Client: The target is a DUF1579 family protein from a Gemmatimonadales bacterium: MKPALAAALALGVLAGPAIAQEMPTPGAEQARIGYYEGTWSYEGESKDSPMAPGGKISMTETCRWFEGGFHLVCDSKGATPMGPMSGHSVIGYDPAAQTYTMYGLNSRGEGYYVSGGVTGNVWKWTAETTMDGTPVKFRAIVTEKSPTSYAFRLEMSAGDDEWTVLEEGAAAKK

The starting nanobody, numbered sequentially like the target, is: QVQLQESGGGLVQPGGSLRLSCAASGTPKLSFMMGWYRQAPGKERELVASIFGGTTKYYAESVEGRFTISRDNVKNTLYLQMNSLKPEDTAMYYCRDFKKESWGQGTQVTVSS

Consultant: All structures and binding changes here are computed predictions, not measurements.

Client: Is the F52Y mutant, in CDR2, predicted to be a stronger or a weaker candidate for binding?

Consultant: Weaker, the prediction suggests. The binder's Phe52 nestles among the target's Pro50, Met131, Val136 and Met156, whereas the tyrosine mutant cannot be placed reliably. The added hydroxyl probably suits this greasy pocket poorly.

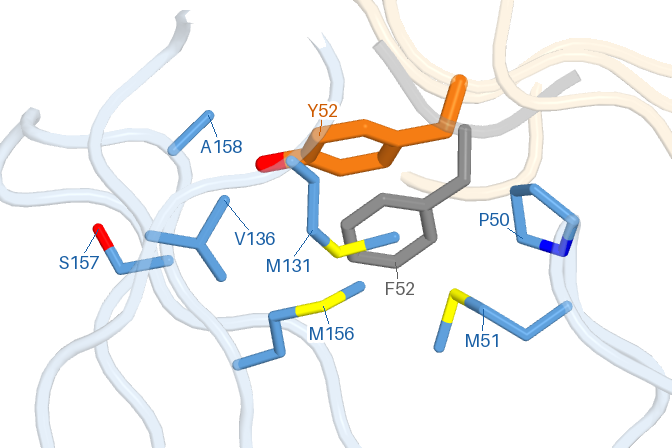
F52Y near the target's Pro50, Met131, Val136 and Met156, with the old side chain gray, the new one orange and target residues blue. Throughout, dashed lines are the polar contacts of just the one model drawn; only those that persist from model to model count as bonds in the text.

Client: Is R96H, in CDR3, predicted to bind less well than the incumbent, our best design so far?

Consultant: No, comparable binding is predicted. Arg96 forms a salt bridge with the target's Asp48, while histidine makes no lasting contact. That bridge apparently adds little, but without a gain we keep arginine.

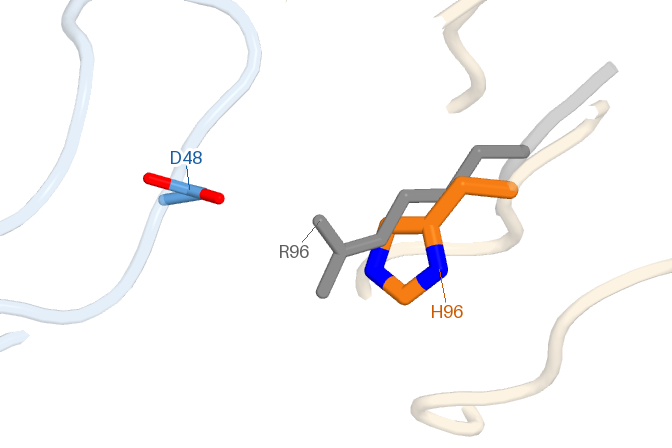
R96H shown with the target's Asp48.

Client: How would K99Q, also in CDR3, change engagement with the target?

Consultant: It is predicted to strengthen engagement. Lys99 pairs with the target's Asp160 and Glu162; glutamine instead hydrogen-bonds to the backbone of Ala158. Exposed salt bridges compete with water, so a neutral amide meeting the backbone may be worth more. This mutant becomes the incumbent.

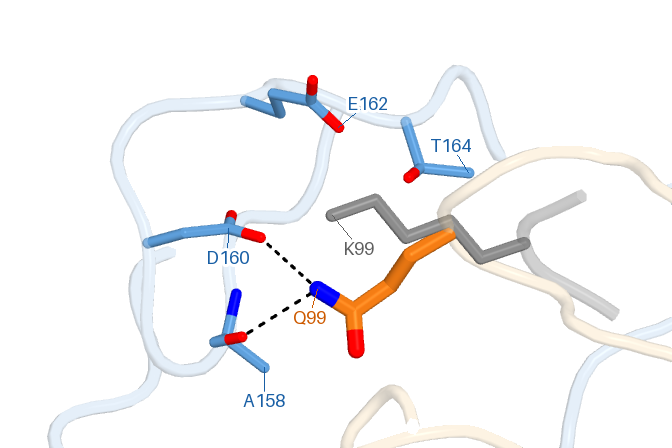
K99Q with the target's Ala158, Asp160 and Glu162.

Client: Would Y58L, in CDR2, make a stronger or a weaker candidate?

Consultant: Neither; it seems equivalent in the model. Tyr58 only grazes the target's Pro50, and leucine rests against Met51 in the same loop. That nonpolar contact brings no evident benefit, so Tyr58 stays.

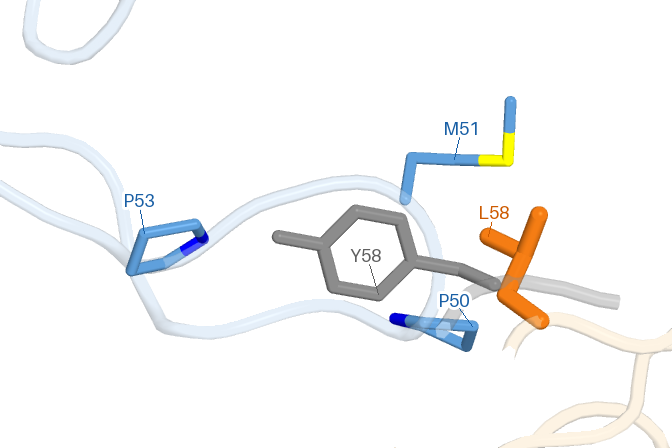
Y58L beside the target's Pro50, Met51 and Pro53.

Client: Is S50F, in CDR2, expected to bind less well than the incumbent?

Consultant: Yes, much weaker binding is expected. The binder's Ser50 lies against the target's Pro50 and hydrogen-bonds to its backbone. With phenylalanine, no dependable complex emerges. The ring cannot make that bond and probably crowds the target's loop.

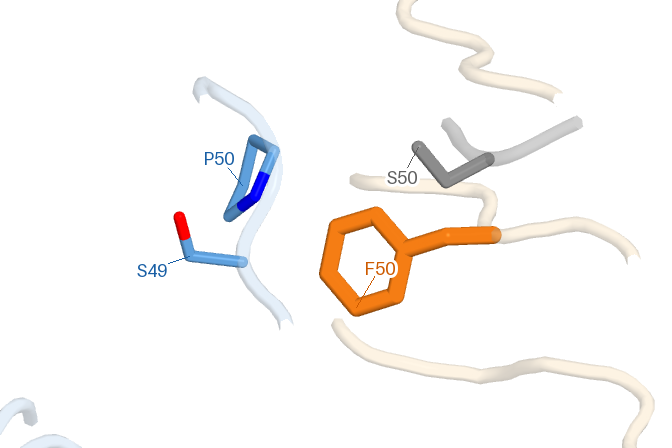
S50F with the target's Ser49 and Pro50.

Client: What would S50L do to engagement?

Consultant: It is predicted to weaken it greatly, again leaving the binding arrangement uncertain. Leucine is smaller than phenylalanine, but still much bulkier than serine and without its hydroxyl. Either difference could matter so close to the target's Pro50, and we retain serine.

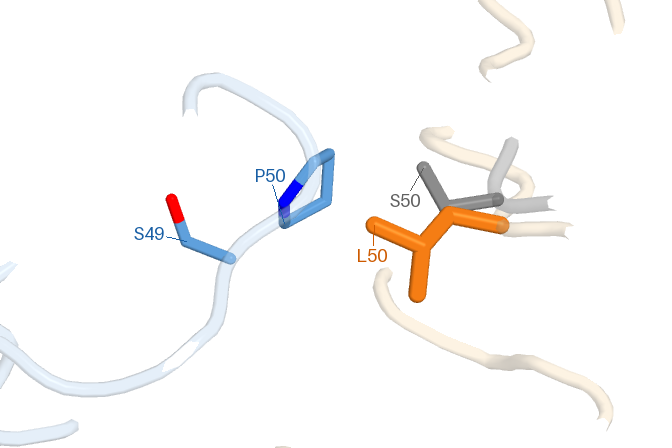
S50L with the target's Ser49 and Pro50.

Client: Is F32N, in CDR1, a stronger or a weaker candidate?

Consultant: Neither, by the prediction. Phe32 leans on the target's Met131, Thr134 and Ala158, while asparagine just brushes the last two. Elsewhere, the binder's Leu47, Ser50 and Phe52 gain contacts, while Phe52 leaves the target's Met51 and Glu101 loses its salt bridge to the target's Lys47. These shifts may cancel out, and the ring seems dispensable. The incumbent stands.

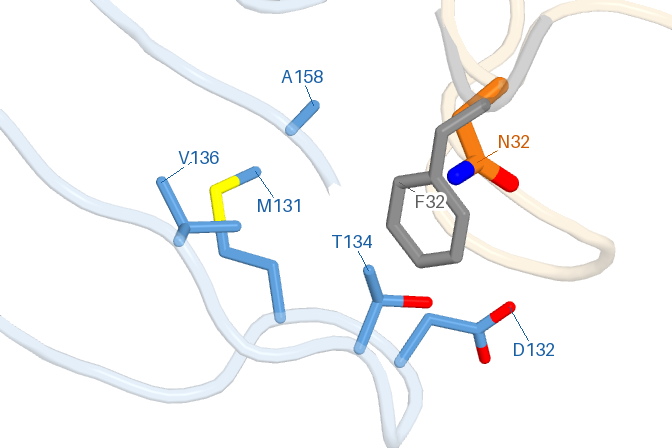
F32N near the target's Met131, Thr134 and Ala158.

Client: Is weaker binding predicted for F52N?

Consultant: Yes, weaker binding is predicted. In the incumbent, Phe52 touches the target's Pro50, Met51 and Met131. Asparagine loses Met51, and a new contact between the binder's Gln99 and the target's Thr164 does not compensate. As with tyrosine, a polar group seems unwelcome in this pocket.

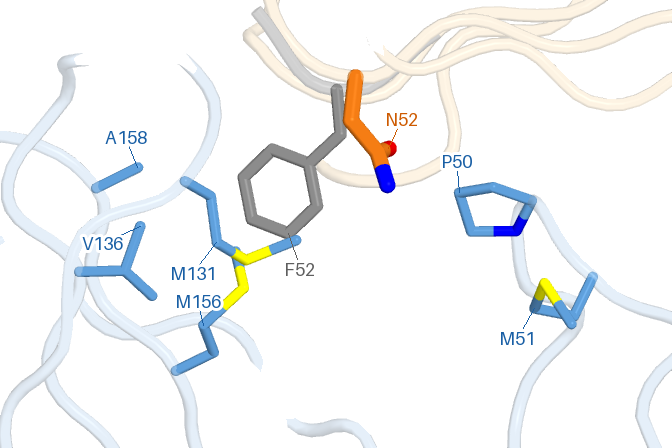
F52N among the target's Pro50, Met51 and Met131.

Client: How would the CDR2 pair F52N/G53Y change engagement?

Consultant: It weakens predicted engagement sharply. Phe52's nonpolar contacts and Gly53's light touch on the target's Asp132 give way to a complex too uncertain to read. The drop exceeds that of F52N alone, so tyrosine appears to add harm in this background, perhaps through bulk or lost glycine flexibility.

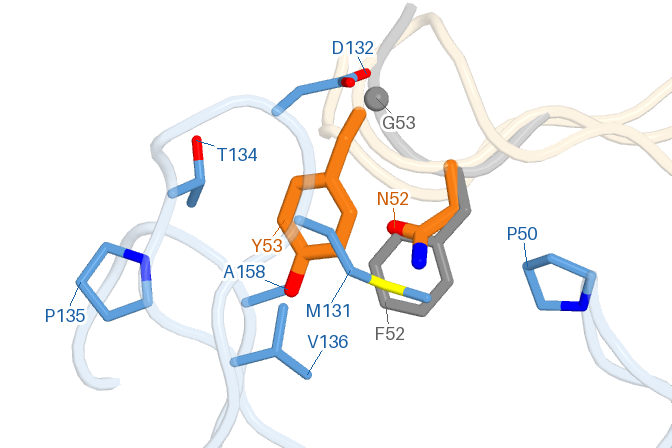
F52N/G53Y laid onto the earlier design's pose, near the target's Pro50, Met131 and Asp132.

Client: Would M33F, in CDR1, be a stronger or a weaker candidate?

Consultant: It seems equivalent in the model. Met33 contacts the target's Pro50 and Met156, and phenylalanine also reaches Ser49. The binder's Leu47 and Tyr58 gain contacts, but its Ser50 loses the backbone hydrogen bond and Phe98 slips off the target's Ser49 and Pro50. It looks like an even trade, so Met33 remains.

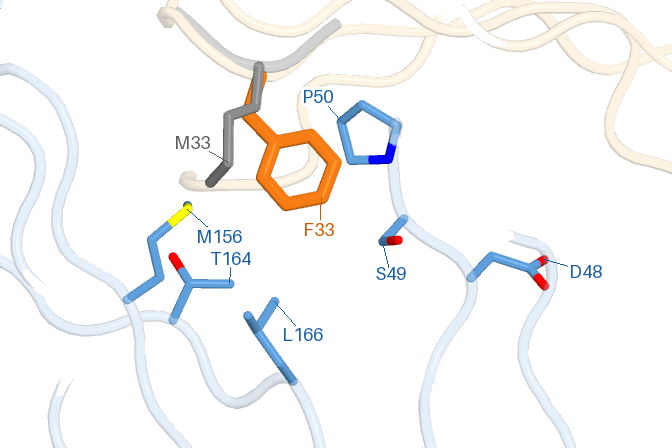
M33F with the target's Ser49, Pro50 and Met156.

Client: Would K100P, in CDR3, be expected to bind less well than the incumbent?

Consultant: Yes, weaker binding is expected. Lys100 makes a salt bridge with the target's Glu162, and the proline mutant has no trustworthy placement. Proline removes the charge and constrains the backbone, and either could be responsible.

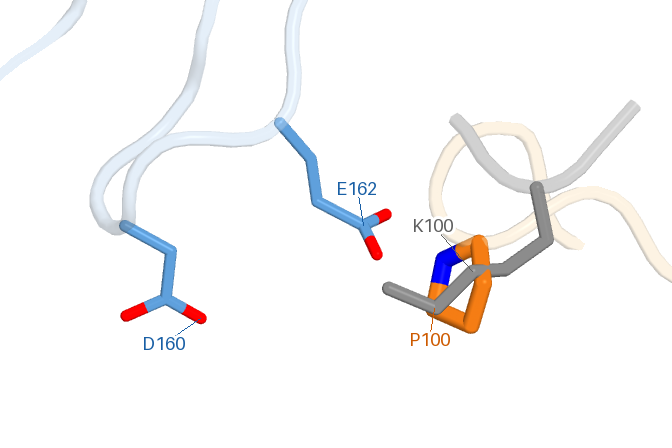
K100P near the target's Asp160 and Glu162.

Client: How would G54I/T56I, in CDR2, alter engagement?

Consultant: It strengthens engagement in the model and becomes the incumbent. Ile54 keeps the backbone hydrogen bond that glycine makes to the target's Asp132. Thr56 hardly reaches the target's Met131, whereas Ile56 sits against both Met131 and Asp132. Meanwhile, the binder's Leu47 and Tyr58 pick up the target's Asp48 and Pro53, respectively, though the Phe52 contact with Met51 and the Glu101 salt bridge disappear. Added nonpolar contact plausibly helps, but neither substitution can be credited alone.

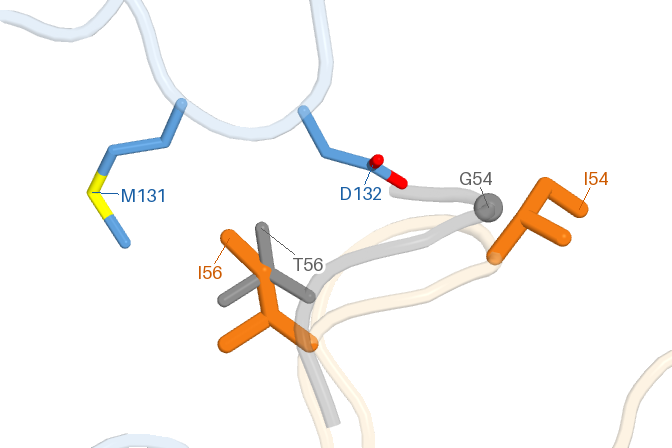
G54I/T56I beside the target's Met131 and Asp132.

Client: On this incumbent, would Y58L be a stronger or a weaker candidate?

Consultant: Stronger, the prediction says, and we carry it forward. Tyr58 now rests on the target's Pro53, while leucine settles against Pro50 and Ala52, a good nonpolar match. The same substitution was neutral earlier, so the neighbouring isoleucines may have changed how this part of CDR2 meets the target.

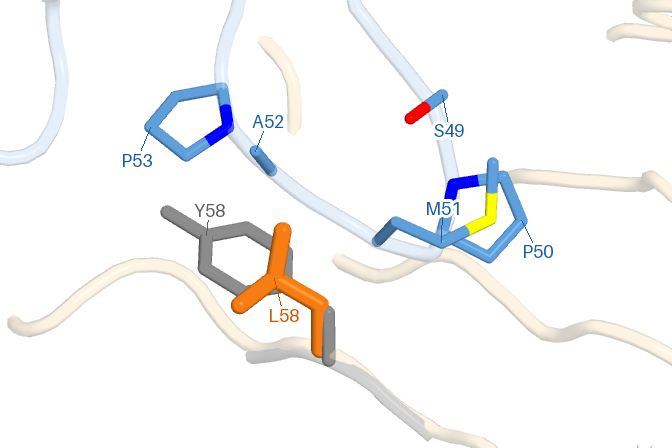
Y58L along the target's Pro50, Ala52 and Pro53.

Client: Is S50Q predicted to bind less well than the incumbent?

Consultant: Yes, far weaker binding is predicted. Serine fits against the target's Pro50, but with glutamine the model finds no convincing arrangement. Since a polar replacement fares as badly as phenylalanine and leucine, size is the likeliest common problem.

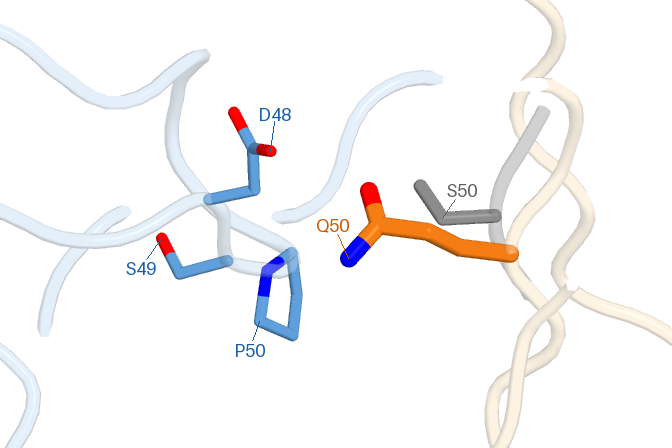
S50Q near the target's Asp48, Ser49 and Pro50.

Client: What does K100H do to engagement?

Consultant: It is predicted to weaken it. Lysine's salt bridge to the target's Glu162 becomes a hydrogen bond from the mostly uncharged histidine. Together with the proline result, this suggests that the positive charge matters here, so Lys100 stays.

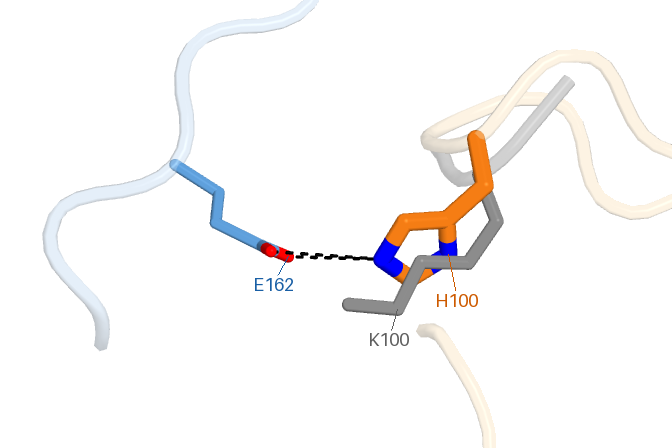
K100H with the target's Glu162.

Client: Would F32L give a stronger or a weaker candidate?

Consultant: Stronger, it seems from the model, making it the incumbent. Phe32 touches the target's Thr134, Ala158 and Gly159; leucine keeps only Thr134 and Ala158. The contacts alone do not explain the gain. Perhaps leucine fits more comfortably than the ring while preserving packing that asparagine largely gives up.

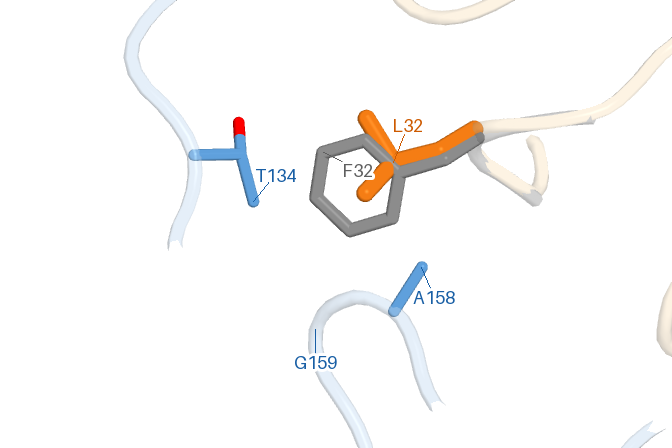
F32L with the target's Thr134, Ala158 and Gly159.

Client: Is F98R, in CDR3, expected to bind less well than the incumbent?

Consultant: Yes, much weaker binding is expected. Phe98 lies against the target's Asp48 and Pro50, whereas arginine hydrogen-bonds to the backbone of Asp48 and Val165. The binder's Ile56 gains contact with Pro50, but Leu32 loses the target's Ala158. The new bonds apparently cannot replace the ring's packing, so we keep phenylalanine.

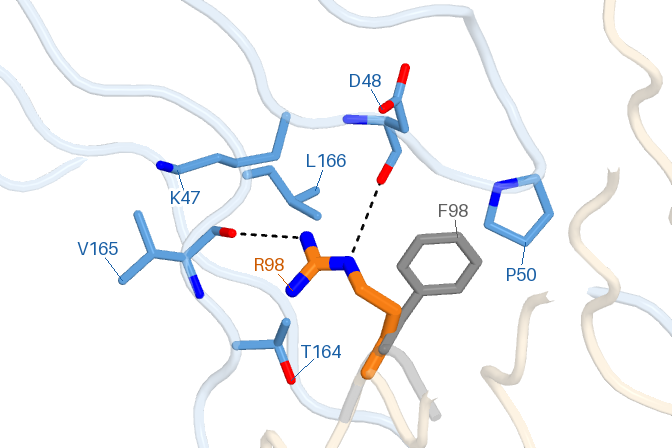
F98R near the target's Asp48, Pro50 and Val165.

Client: Which design is best overall?

Consultant: The one carrying F32L/G54I/T56I/Y58L/K99Q, which is predicted to bind far better than the starting nanobody, with a confidently modelled interface. Its sequence is: QVQLQESGGGLVQPGGSLRLSCAASGTPKLSLMMGWYRQAPGKERELVASIFGITIKLYAESVEGRFTISRDNVKNTLYLQMNSLKPEDTAMYYCRDFQKESWGQGTQVTVSS

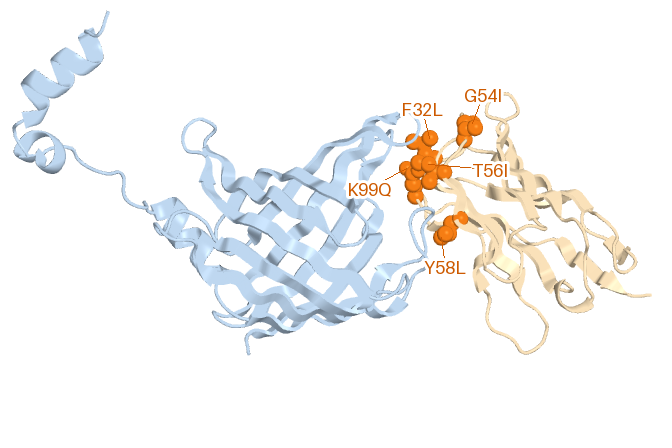
The final complex, with the target pale blue, the binder pale orange and side chains that differ from the start as orange spheres.

Client: What does this target want from a binder?

Consultant: The predictions favor nonpolar packing around the target's Pro50 loop and the strand residues Met131, Val136 and Met156. The binder's Phe52 bridges these surfaces, while Met33, Leu58 and Phe98 also meet Pro50, and a small serine at position 50 fits close against it. Aliphatic side chains suit the flanks: Leu32 against the target's Thr134 and Ala158, and Ile56, introduced together with Ile54, against Met131.

Among polar contacts, the favored design has Ile54 and Thr55 hydrogen-bonding through their backbones to the target's Asp132, framework Tyr37 bonding to Asp48, and neutral Gln99 reaching the backbone of Ala158. Charge needs judging site by site. Arg96 seems dispensable, but lysine is preferred at position 100, even though its salt bridge is not evident in the final model.

The predictions argue against enlarging the binder's Ser50, putting polar groups at position 52, adding tyrosine at 53 alongside Asn52, replacing Lys100 with proline or histidine, and trading Phe98 for arginine.